Editing a minibinder against an Immunity protein 30 domain-containing protein

The target was an Immunity protein 30 domain-containing protein from Gammaproteobacteria.

Target sequence: MTLEPDLKKNAKFSNESEVAAFNETLKKMALSKDANYIEIMLSYLDDDCEYGDVMKNIIGTAETFEVCSYINAVVHVIDDLKEKAPDWLEVIHYRITNSKPHTEAYKEKLRLLNYPEYLVKYLKDFLDANPEKFSEVEYILSENP

Starting binder sequence: MLKEQRERAERVLEAGSEEAIRELAAEYFAKPRYAFEKEIYQAFGSIEALRQFVGHVHRDIKYLEKLER

Structure prediction before any mutation:
């Protein structure tokens, strides 16, 4: 993948120049529509980053990809991110439950994976932290329609 | 971030015209926090992309306010 080295080169976020270059690379990745970039960009989420807007830009860029591709990447990175960036992972799921197409895709992905324990547990933990999302999480976890 | 803004966005997402969706997205894009998203979503140019953006952002106001504190 031709854009990943440019992203990695700037990922220390040591100064505003690196942040600007990182953001420009994210834009190029979105325009490429190459879904392989989704997991790569999400892997740079970091709860301790001083440049919080860059973290939000990672999520916003990932969300521009095709719905099923985005959800597929999210479920694949959950175990890694809940160790490295649990707060941003929570933002990801909050935003998924804000989107009917993404909520539907998450429900379908969970069904296709046959309700794997790690996803079910995460969703219950997410609901505990975000009780206003009860309806959306209950819907995702439901085996009916 | 106000309850009123959230309720207006819900009405627009459920029943709003293409013009109502564009107007609401423009309100978010005027905020410095969404300058990056403005560039990306304008490059796509589709009403579907704008509806997706609005759907994500307006309902996320509560959590973003928590993160900014």
């Amino acid at each position: 993948m031709t854009l990943e080295p440019d992203l990695k080169k700037n990922a220390k976020f040591s100064n505003e120049s690196e942040v600007a270059a990182f953001n420009e690379t994210l834009k190029k990745m979105a325009l490429s529509k190459d879904a392989n970039y989704i997991e790569i960009m999400l892997s740079y989420l970091d709860d301790d980053c001083e440049y919080g807007d860059v973290m939000k830009n990672i999520i916003g860029t990932a969300e521009t990809f095709e719905v099923c591709s985005y959800i597929n990447a999210v479920v694949h990175v959950i175990d890694d991110l809940k160790e490295k960036a649990p707060d941003w992972l929570e933002v990801i799921h909050y935003r998924i439950t804000n989107s009917k197409p993404h909520t539907e895709a998450y429900k379908e992905k969970l069904r296709l994976l046959n309700y794997p324990e790690y996803l079910v547990k995460y969703l219950k933990d997410f609901l505990d932290a975000n009780p206003e999302k009860f309806s959306e999480v209950e819907y995702i976890l439901s085996e009916n329609p | 971030m106000l309850k009123e803004q959230r309720e207006r966005a819900e009405r627009v997402l459920e029943a709003g015209s293409e013009e109502a969706i564009r107007e609401l997205a423009a309100e978010y894009f005027a905020k410095p926090r969404y300058a990056f998203e403005k560039e990306i979503y304008q490059a796509f140019g589709s009403i579907e992309a704008l509806r997706q953006f609005v759907g994500h952002v307006h309902r996320d106001i509560k959590y973003l306010e928590k993160l900014e504190r």

All structures and binding effects described here were predicted by computation, and none was measured in an experiment.

Trial 1 made the edit E39V in helix 3 of the binder. Set against the starting design, the variant came out far behind in predicted affinity. The binder's Glu39 had packed against the target's Lys27 and formed a salt bridge with it, while lying near the like charge of target Glu24. Valine is short and neutral, and with it the binder had no reliable placement on the target. The attraction to Lys27 appeared to outweigh any repulsion from Glu24, and Glu39 was kept.

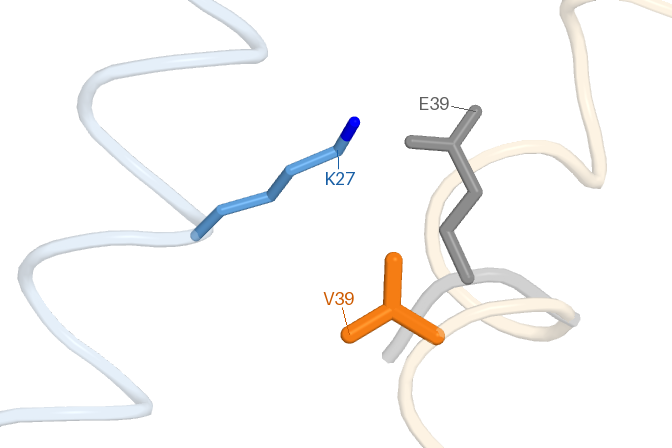
E39V beside target Lys27, with the old side chain in gray, the new one in orange and the target residue in blue. Only one of the repeated predictions is pictured each time, with dashes for its possible hydrogen bonds; the text goes by what most predictions agree on, which may be fewer bonds.

Trial 2 tested F36D, also in helix 3. Predicted affinity went down. The ring of binder Phe36 had rested against the target's Asn23, Leu26, Lys27 and Asn57, whereas the aspartate variant could not be positioned with confidence. An acid might seem a good partner for a nearby lysine, but this site probably needed a broad nonpolar surface to cover the leucine and the hydrocarbon part of the lysine. The edit was dropped.

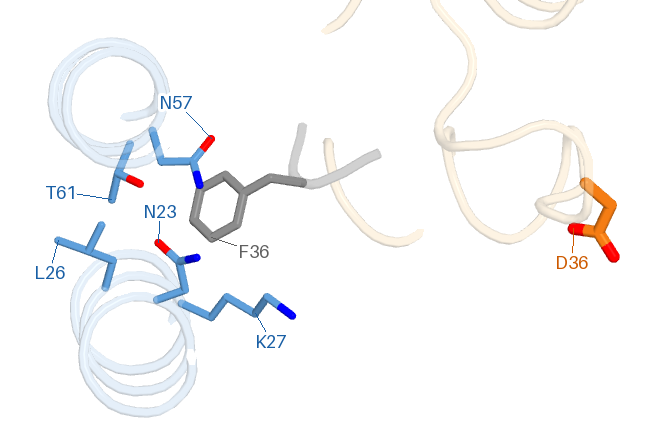
F36D laid onto the earlier pose, with target Asn23, Leu26, Lys27 and Asn57.

Trial 3 introduced H56F in helix 4. In the model, it made the binder far stickier toward the target. Binder His56 had packed against target Glu63, Arg95 and His102, with hydrogen bonds to His102 and the Arg95 backbone. Phenylalanine gave up those bonds but kept the packing, extended it to target Tyr70 and Ser99, and made a backbone hydrogen bond to Asn98. Elsewhere, binder Glu37 settled against target Gly60, and binder Gln52 gained packing on target His102 and a hydrogen bond to the backbone of Phe65. In this pose, broader packing seemed to repay the lost polar contacts. The variant became the best design so far.

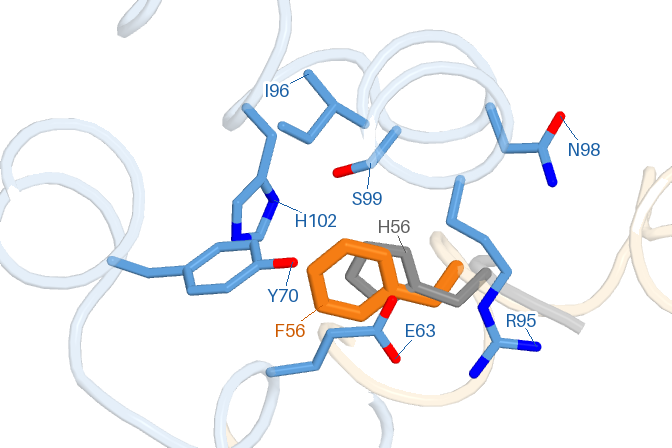
H56F among target Glu63, Tyr70, Arg95, Asn98, Ser99 and His102.

Trial 4 combined R59Y+D60G in helix 4. Relative to the best design so far, the variant was predicted to bind far worse. Binder Arg59 had made a salt bridge with target Glu136, along with packing and a backbone hydrogen bond to Asn98, while binder Asp60 had paired with target Arg95. No dependable complex emerged after the edits. Both charges were gone, and glycine may also have loosened the helix, but these effects could not be separated. Neither edit was kept.

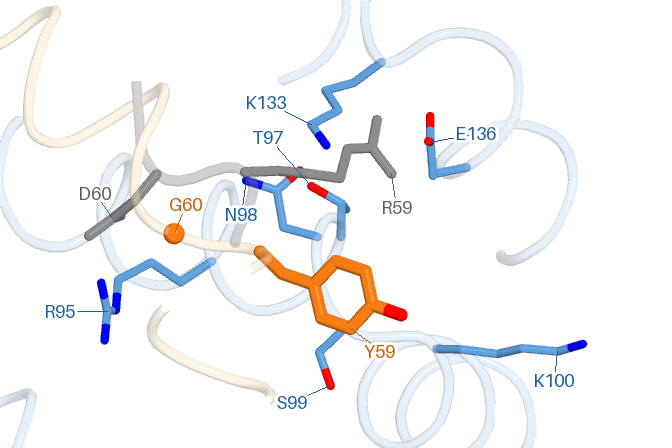
R59Y+D60G with target Arg95, Asn98, Lys133 and Glu136.

Trial 5 paired F36Q+D60E. Its computed affinity came out far behind that of the best design so far, and its binding position was uncertain. Glutamine put a flexible polar group where the binder's ring had covered target Leu26 and Lys27. Glutamate preserved the charge facing target Arg95 but lengthened the side chain by a carbon. Either change could have spoiled the fit, and both were discarded.

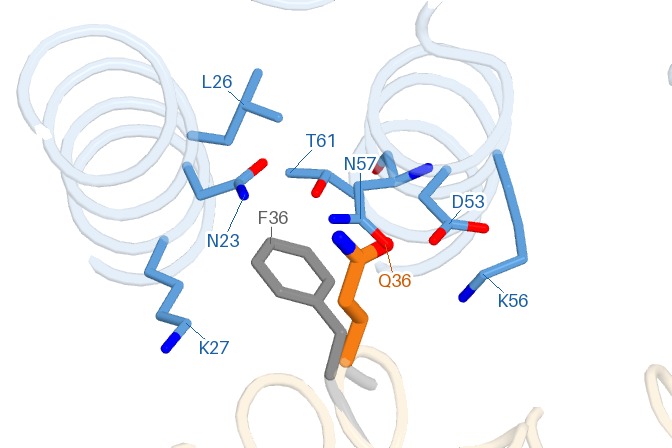
F36Q laid onto the earlier pose, near target Asn23, Leu26, Lys27 and Asn57.

Trial 6 tried F36W. Predicted affinity fell sharply. Tryptophan kept binder position 36 aromatic, yet no trustworthy arrangement replaced the packing of Phe36. The larger double ring may have been too bulky for the space between target Lys27 and Asn57, which would mean that shape mattered here as well as nonpolar character. Phe36 stayed.

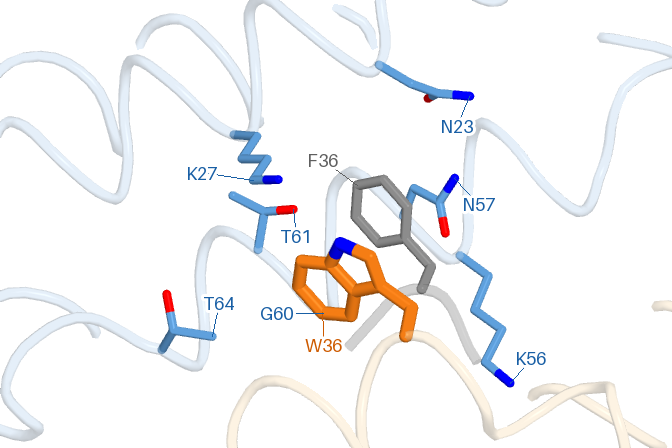
F36W with target Asn23, Lys27, Lys56, Asn57 and Thr61.

Trial 7 made the edit F56Y. It left the modelled binder less sticky toward the target. Binder Tyr56 still lay against target Glu63, Tyr70, Arg95 and His102, and added a hydrogen bond to His102. However, the packing on Ser99 and the backbone hydrogen bond to Asn98 disappeared. Accommodating the hydroxyl apparently cost more than its new bond returned, so Phe56 was retained.

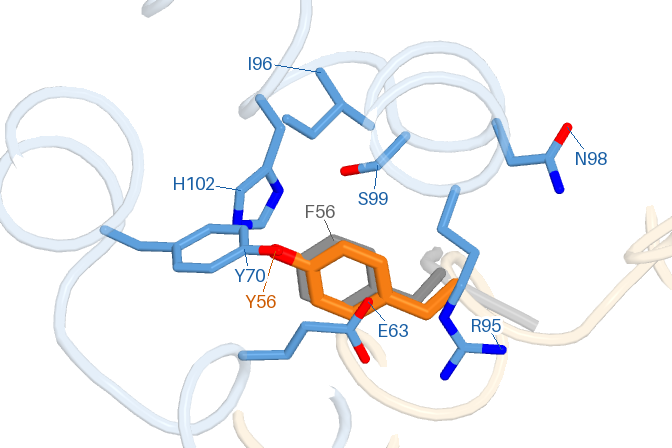
F56Y among target Glu63, Tyr70, Arg95, Asn98, Ser99 and His102.

Trial 8 tested E39R. Compared with the best design so far, the variant was expected to bind far worse. The edit placed a positive charge where binder Glu39 had paired with the positive Lys27 of the target, and no convincing bound structure resulted. Arginine might in principle have reached target Glu24, but as with valine, losing the partner for Lys27 seemed to dominate. The edit was rejected.

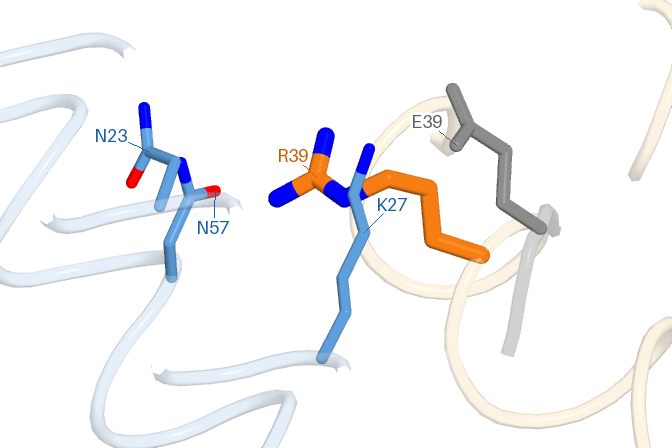
E39R laid onto the earlier pose, with target Asn23, Lys27 and Asn57.

Trial 9 introduced D60L. Its predicted affinity trailed far behind that of the best design so far. Binder Asp60 had both packed against target Arg95 and formed a salt bridge with it, while the leucine variant could not be placed reliably. Leucine branches much as aspartate does but carries no charge, so this single edit suggested that the carboxylate itself was important. Asp60 remained.

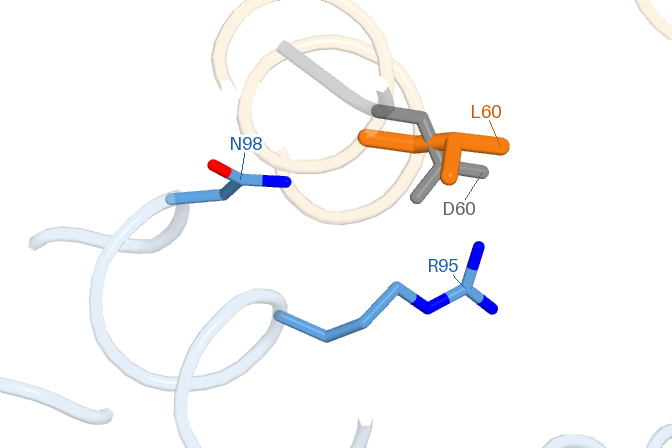
D60L laid onto the earlier pose, beside target Arg95 and Asn98.

Trial 10 tried E39Y. Computed affinity dropped steeply. A tyrosine ring can lie along a lysine side chain, but it could not reproduce the salt bridge to target Lys27, and the binder's position became uncertain. Small nonpolar, positive and aromatic replacements had now all fared badly, which pointed to a need for negative charge at binder position 39. The glutamate was kept.

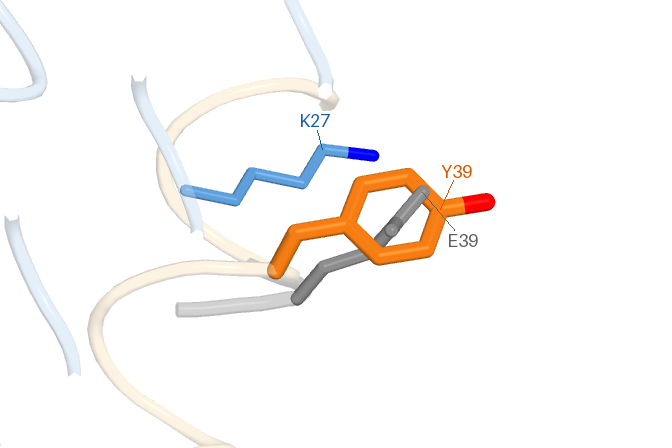
E39Y laid onto the earlier pose, beside target Lys27.

Trial 11 made the edit F36T. In the prediction, it rendered the binder much less sticky, with no well-defined bound position. Threonine was probably too small to cover target Asn23, Leu26, Lys27 and Asn57 as phenylalanine had. It also branches close to the backbone, which tends to suit helices poorly. The edit was not carried forward.

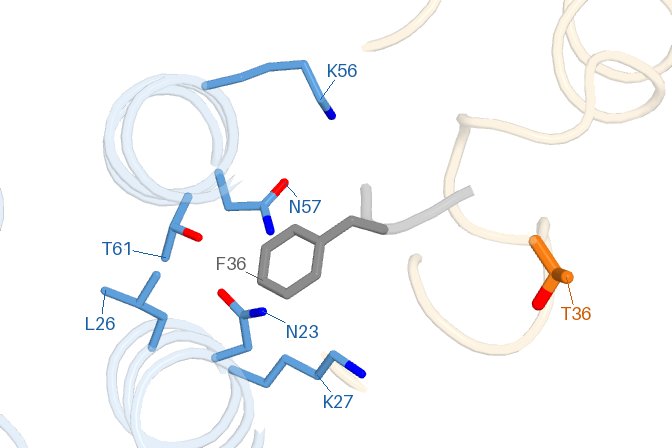
F36T laid onto the earlier pose, with target Asn23, Leu26, Lys27 and Asn57.

Trial 12 combined E37K+K62R, in helices 3 and 4 respectively. Relative to the best design so far, it was predicted to bind far worse. Binder Glu37 had formed a salt bridge with target Lys56 and rested against Gly60. Binder Lys62 had paired with target Glu90, packed against Tyr94 and hydrogen bonded to Asn130. The variant gave no credible complex. Reversing the charge opposite Lys56 was a plausible cause, but the bulkier arginine could also have interfered, and neither edit was tested alone. Both were dropped.

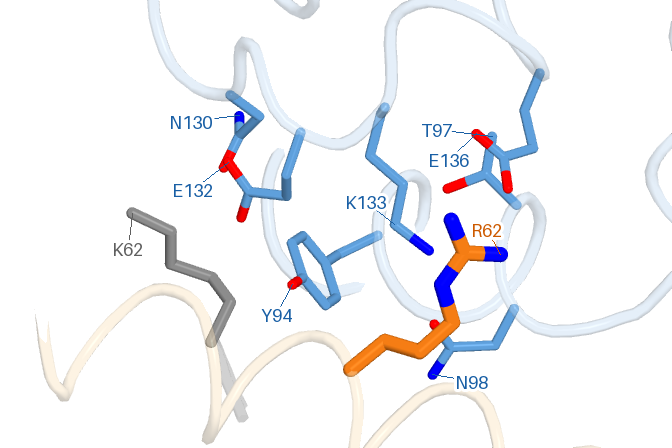
K62R laid onto the earlier pose, near target Tyr94, Asn98, Asn130 and Glu132.

Trial 13 tested A43G in helix 3. The variant came out far behind the best design so far in modelled affinity. Binder Ala43 had only grazed target Leu31, so the contacts did not explain why removing a methyl group left the binding position unresolved. Alanine favors helices and glycine tends to destabilize them, so the cause may have lain within the binder. Ala43 was kept.

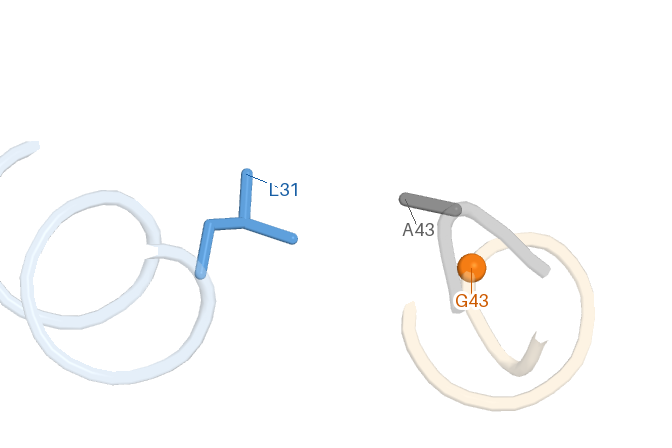
A43G laid onto the earlier pose, beside target Leu31.

Trial 14 introduced F44M at the next position in helix 3. Predicted affinity went up. Binder Phe44 had packed against target Ala30, Leu31, Lys33 and Thr64, whereas methionine merely brushed Thr64, so its own contacts did not account for the gain. However, binder Ala43 now packed against target Leu31, and binder Lys66 gained a salt bridge with target Asp47. The slimmer, more flexible side chain may have let other parts of the binder seat better. This variant, carrying F44M+H56F, became the best design so far.

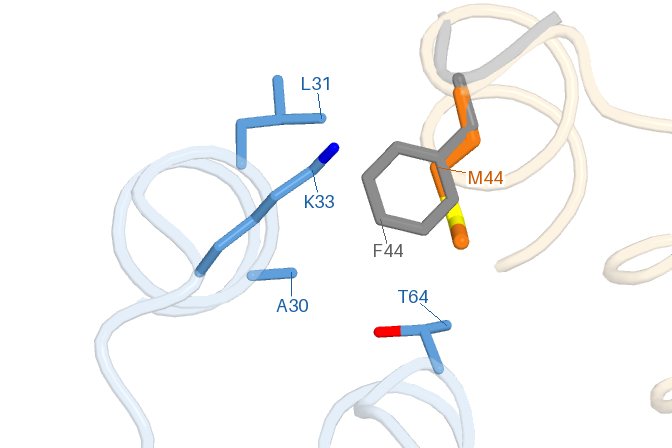
F44M with target Ala30, Leu31, Lys33 and Thr64.

Trial 15 paired Q52N+F56H in helix 4. The edits left the modelled binder about as sticky as before. Binder Asn52 still touched target His102 but lacked the hydrogen bonds that the longer glutamine had made to the backbone of Glu63 and Phe65. Binder His56 lost the packing on target Tyr70 and Ser99 while regaining hydrogen bonds to His102 and the Arg95 backbone. Trial 3 would have suggested a loss on restoring histidine, and the contacts did not show why none appeared. The value of phenylalanine perhaps depended on the surrounding sequence. Neither edit was adopted.

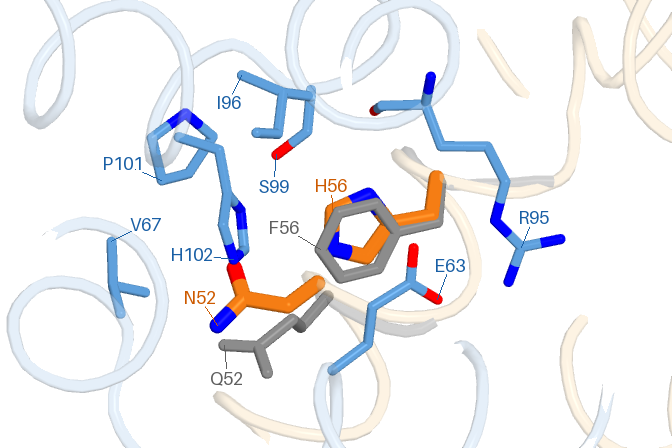
Q52N+F56H with target Glu63, Val67, Arg95, Ser99 and His102.

Trial 16 tried Q42K in helix 3. It was predicted to bind about as well as the best design so far. Neither glutamine nor lysine at binder position 42 made a lasting contact with the target, which probably explained why the added charge was tolerated. Gln42 stayed in place.

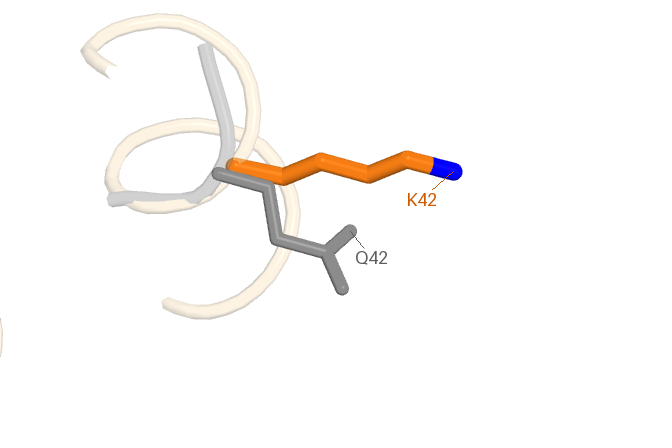
Q42K, with no target residue near enough to be drawn.

Trial 17 combined I40F+D60E. Its computed affinity came out far behind that of the best design so far. Binder Ile40 had nestled among target Lys27, Ala30, Thr61 and Thr64, and binder Asp60 had paired with target Arg95. The variant adopted a different pose, in which Phe40 only skimmed target Gly60, and Glu60 lay lightly against target Asn98 and Ser99 without the salt bridge. The ring may have been too large or the acid too long. Since D60E had again come with another edit, its share remained unknown. Both were discarded.

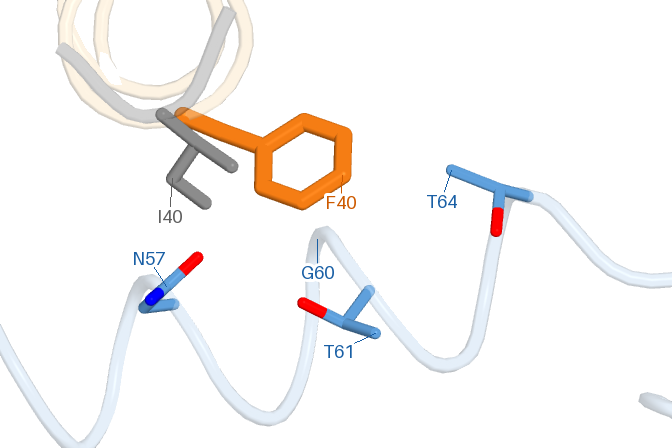
I40F with the old binder laid onto the new pose, near target Asn57, Gly60, Thr61 and Thr64.

Trial 18 tested F36W again, now alongside Met44. Predicted affinity went far down. Binder Phe36 had still occupied the patch formed by target Asn23, Leu26, Lys27 and Asn57, and tryptophan again left the complex poorly defined. The change at position 44 had apparently made no room for a larger ring, so Phe36 was retained.

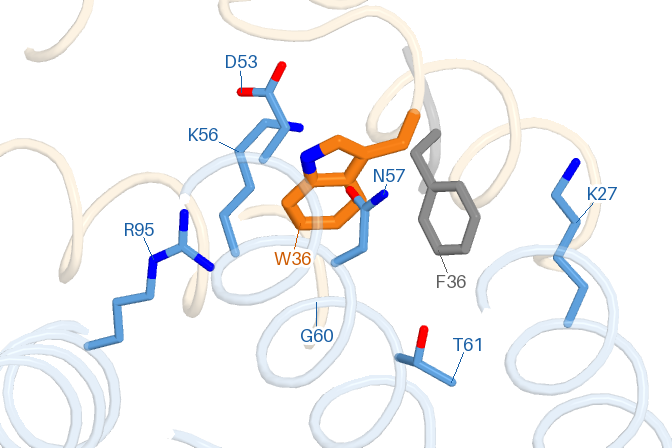
F36W laid onto the earlier pose, with target Lys27, Lys56, Asn57 and Thr61.

Trial 19 introduced G55E+F56H in helix 4. In the model, the pair made the binder stickier toward the target. Binder Gly55 had lightly touched target Asn98 and Ser99, while Glu55 made no persistent contact. His56 exchanged the broad packing of phenylalanine for a hydrogen bond to target Glu63. The pose shifted, so that binder Arg59 gained a salt bridge with target Glu63, and binder Arg33 packed against target Lys56 despite their like charges. In return, binder Glu37 left target Gly60, binder Ile40 left target Thr61, and binder Gln52 lost its bond to the backbone of target Glu63. Replacing glycine may have steadied the helix, and histidine may have suited the shifted pose, but neither edit could be credited alone. Both were kept.

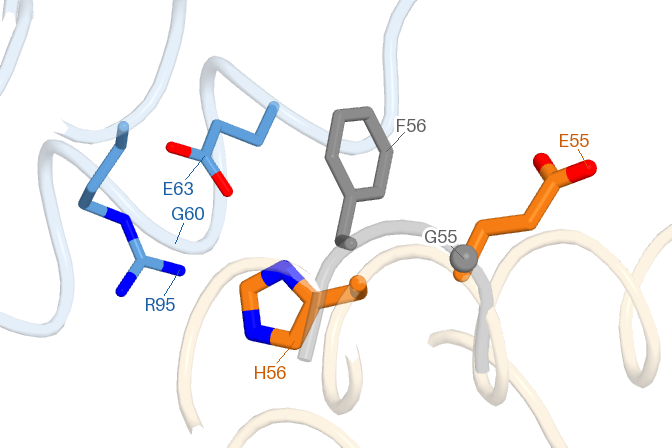
G55E+F56H with the old binder laid onto the new pose, near target Gly60, Glu63 and Arg95.

That variant was the best design overall. Because position 56 had returned to histidine, it differed from the start only by F44M+G55E. It was predicted to bind far better than the starting design, and its interface was modelled with confidence.

Final binder sequence: MLKEQRERAERVLEAGSEEAIRELAAEYFAKPRYAFEKEIYQAMGSIEALRQFVEHVHRDIKYLEKLER

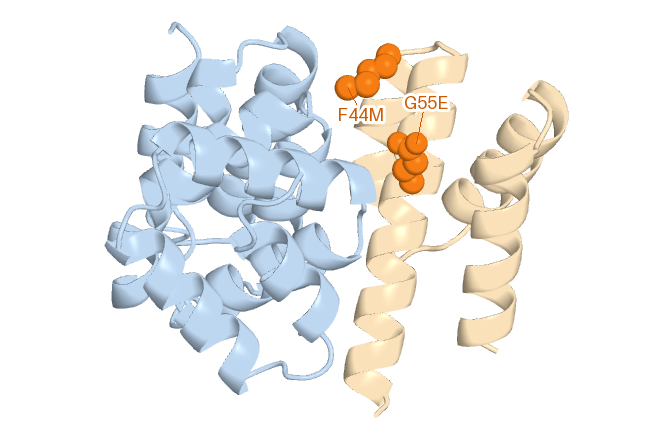
The whole final complex, with the target in pale blue, the binder in pale orange and the side chains changed by F44M+G55E as orange spheres.

Along helix 3, the predictions favored closely fitted nonpolar side chains flanked by acids. Binder position 36 did best with phenylalanine, which covered target Asn23, Leu26, Lys27 and Asn57. Binder Ile40 and Tyr41 met target Thr64, binder Ala43 met target Leu31, and methionine was preferred to phenylalanine at position 44. The binder's Glu39 and Glu37 paired with target Lys27 and Lys56 respectively, with the clearer evidence supporting Glu39.

Along helix 4, the predictions favored aspartate at binder position 60, opposite target Arg95. Position 56 depended on context: phenylalanine was preferred in the starting sequence, but histidine together with Glu55 did better later, joining binder Arg59 at target Glu63. Farther along the final design, binder Lys62 met target Asn98, binder Tyr63 covered target Val91 and Tyr94, and binder Lys66 and Arg69 paired with target Glu132, although none of these was tested on its own. The predictions argued against removing the acids at binder positions 39 and 60, placing a small polar residue or tryptophan at 36, using tyrosine at 56, and introducing glycine into the binding helices.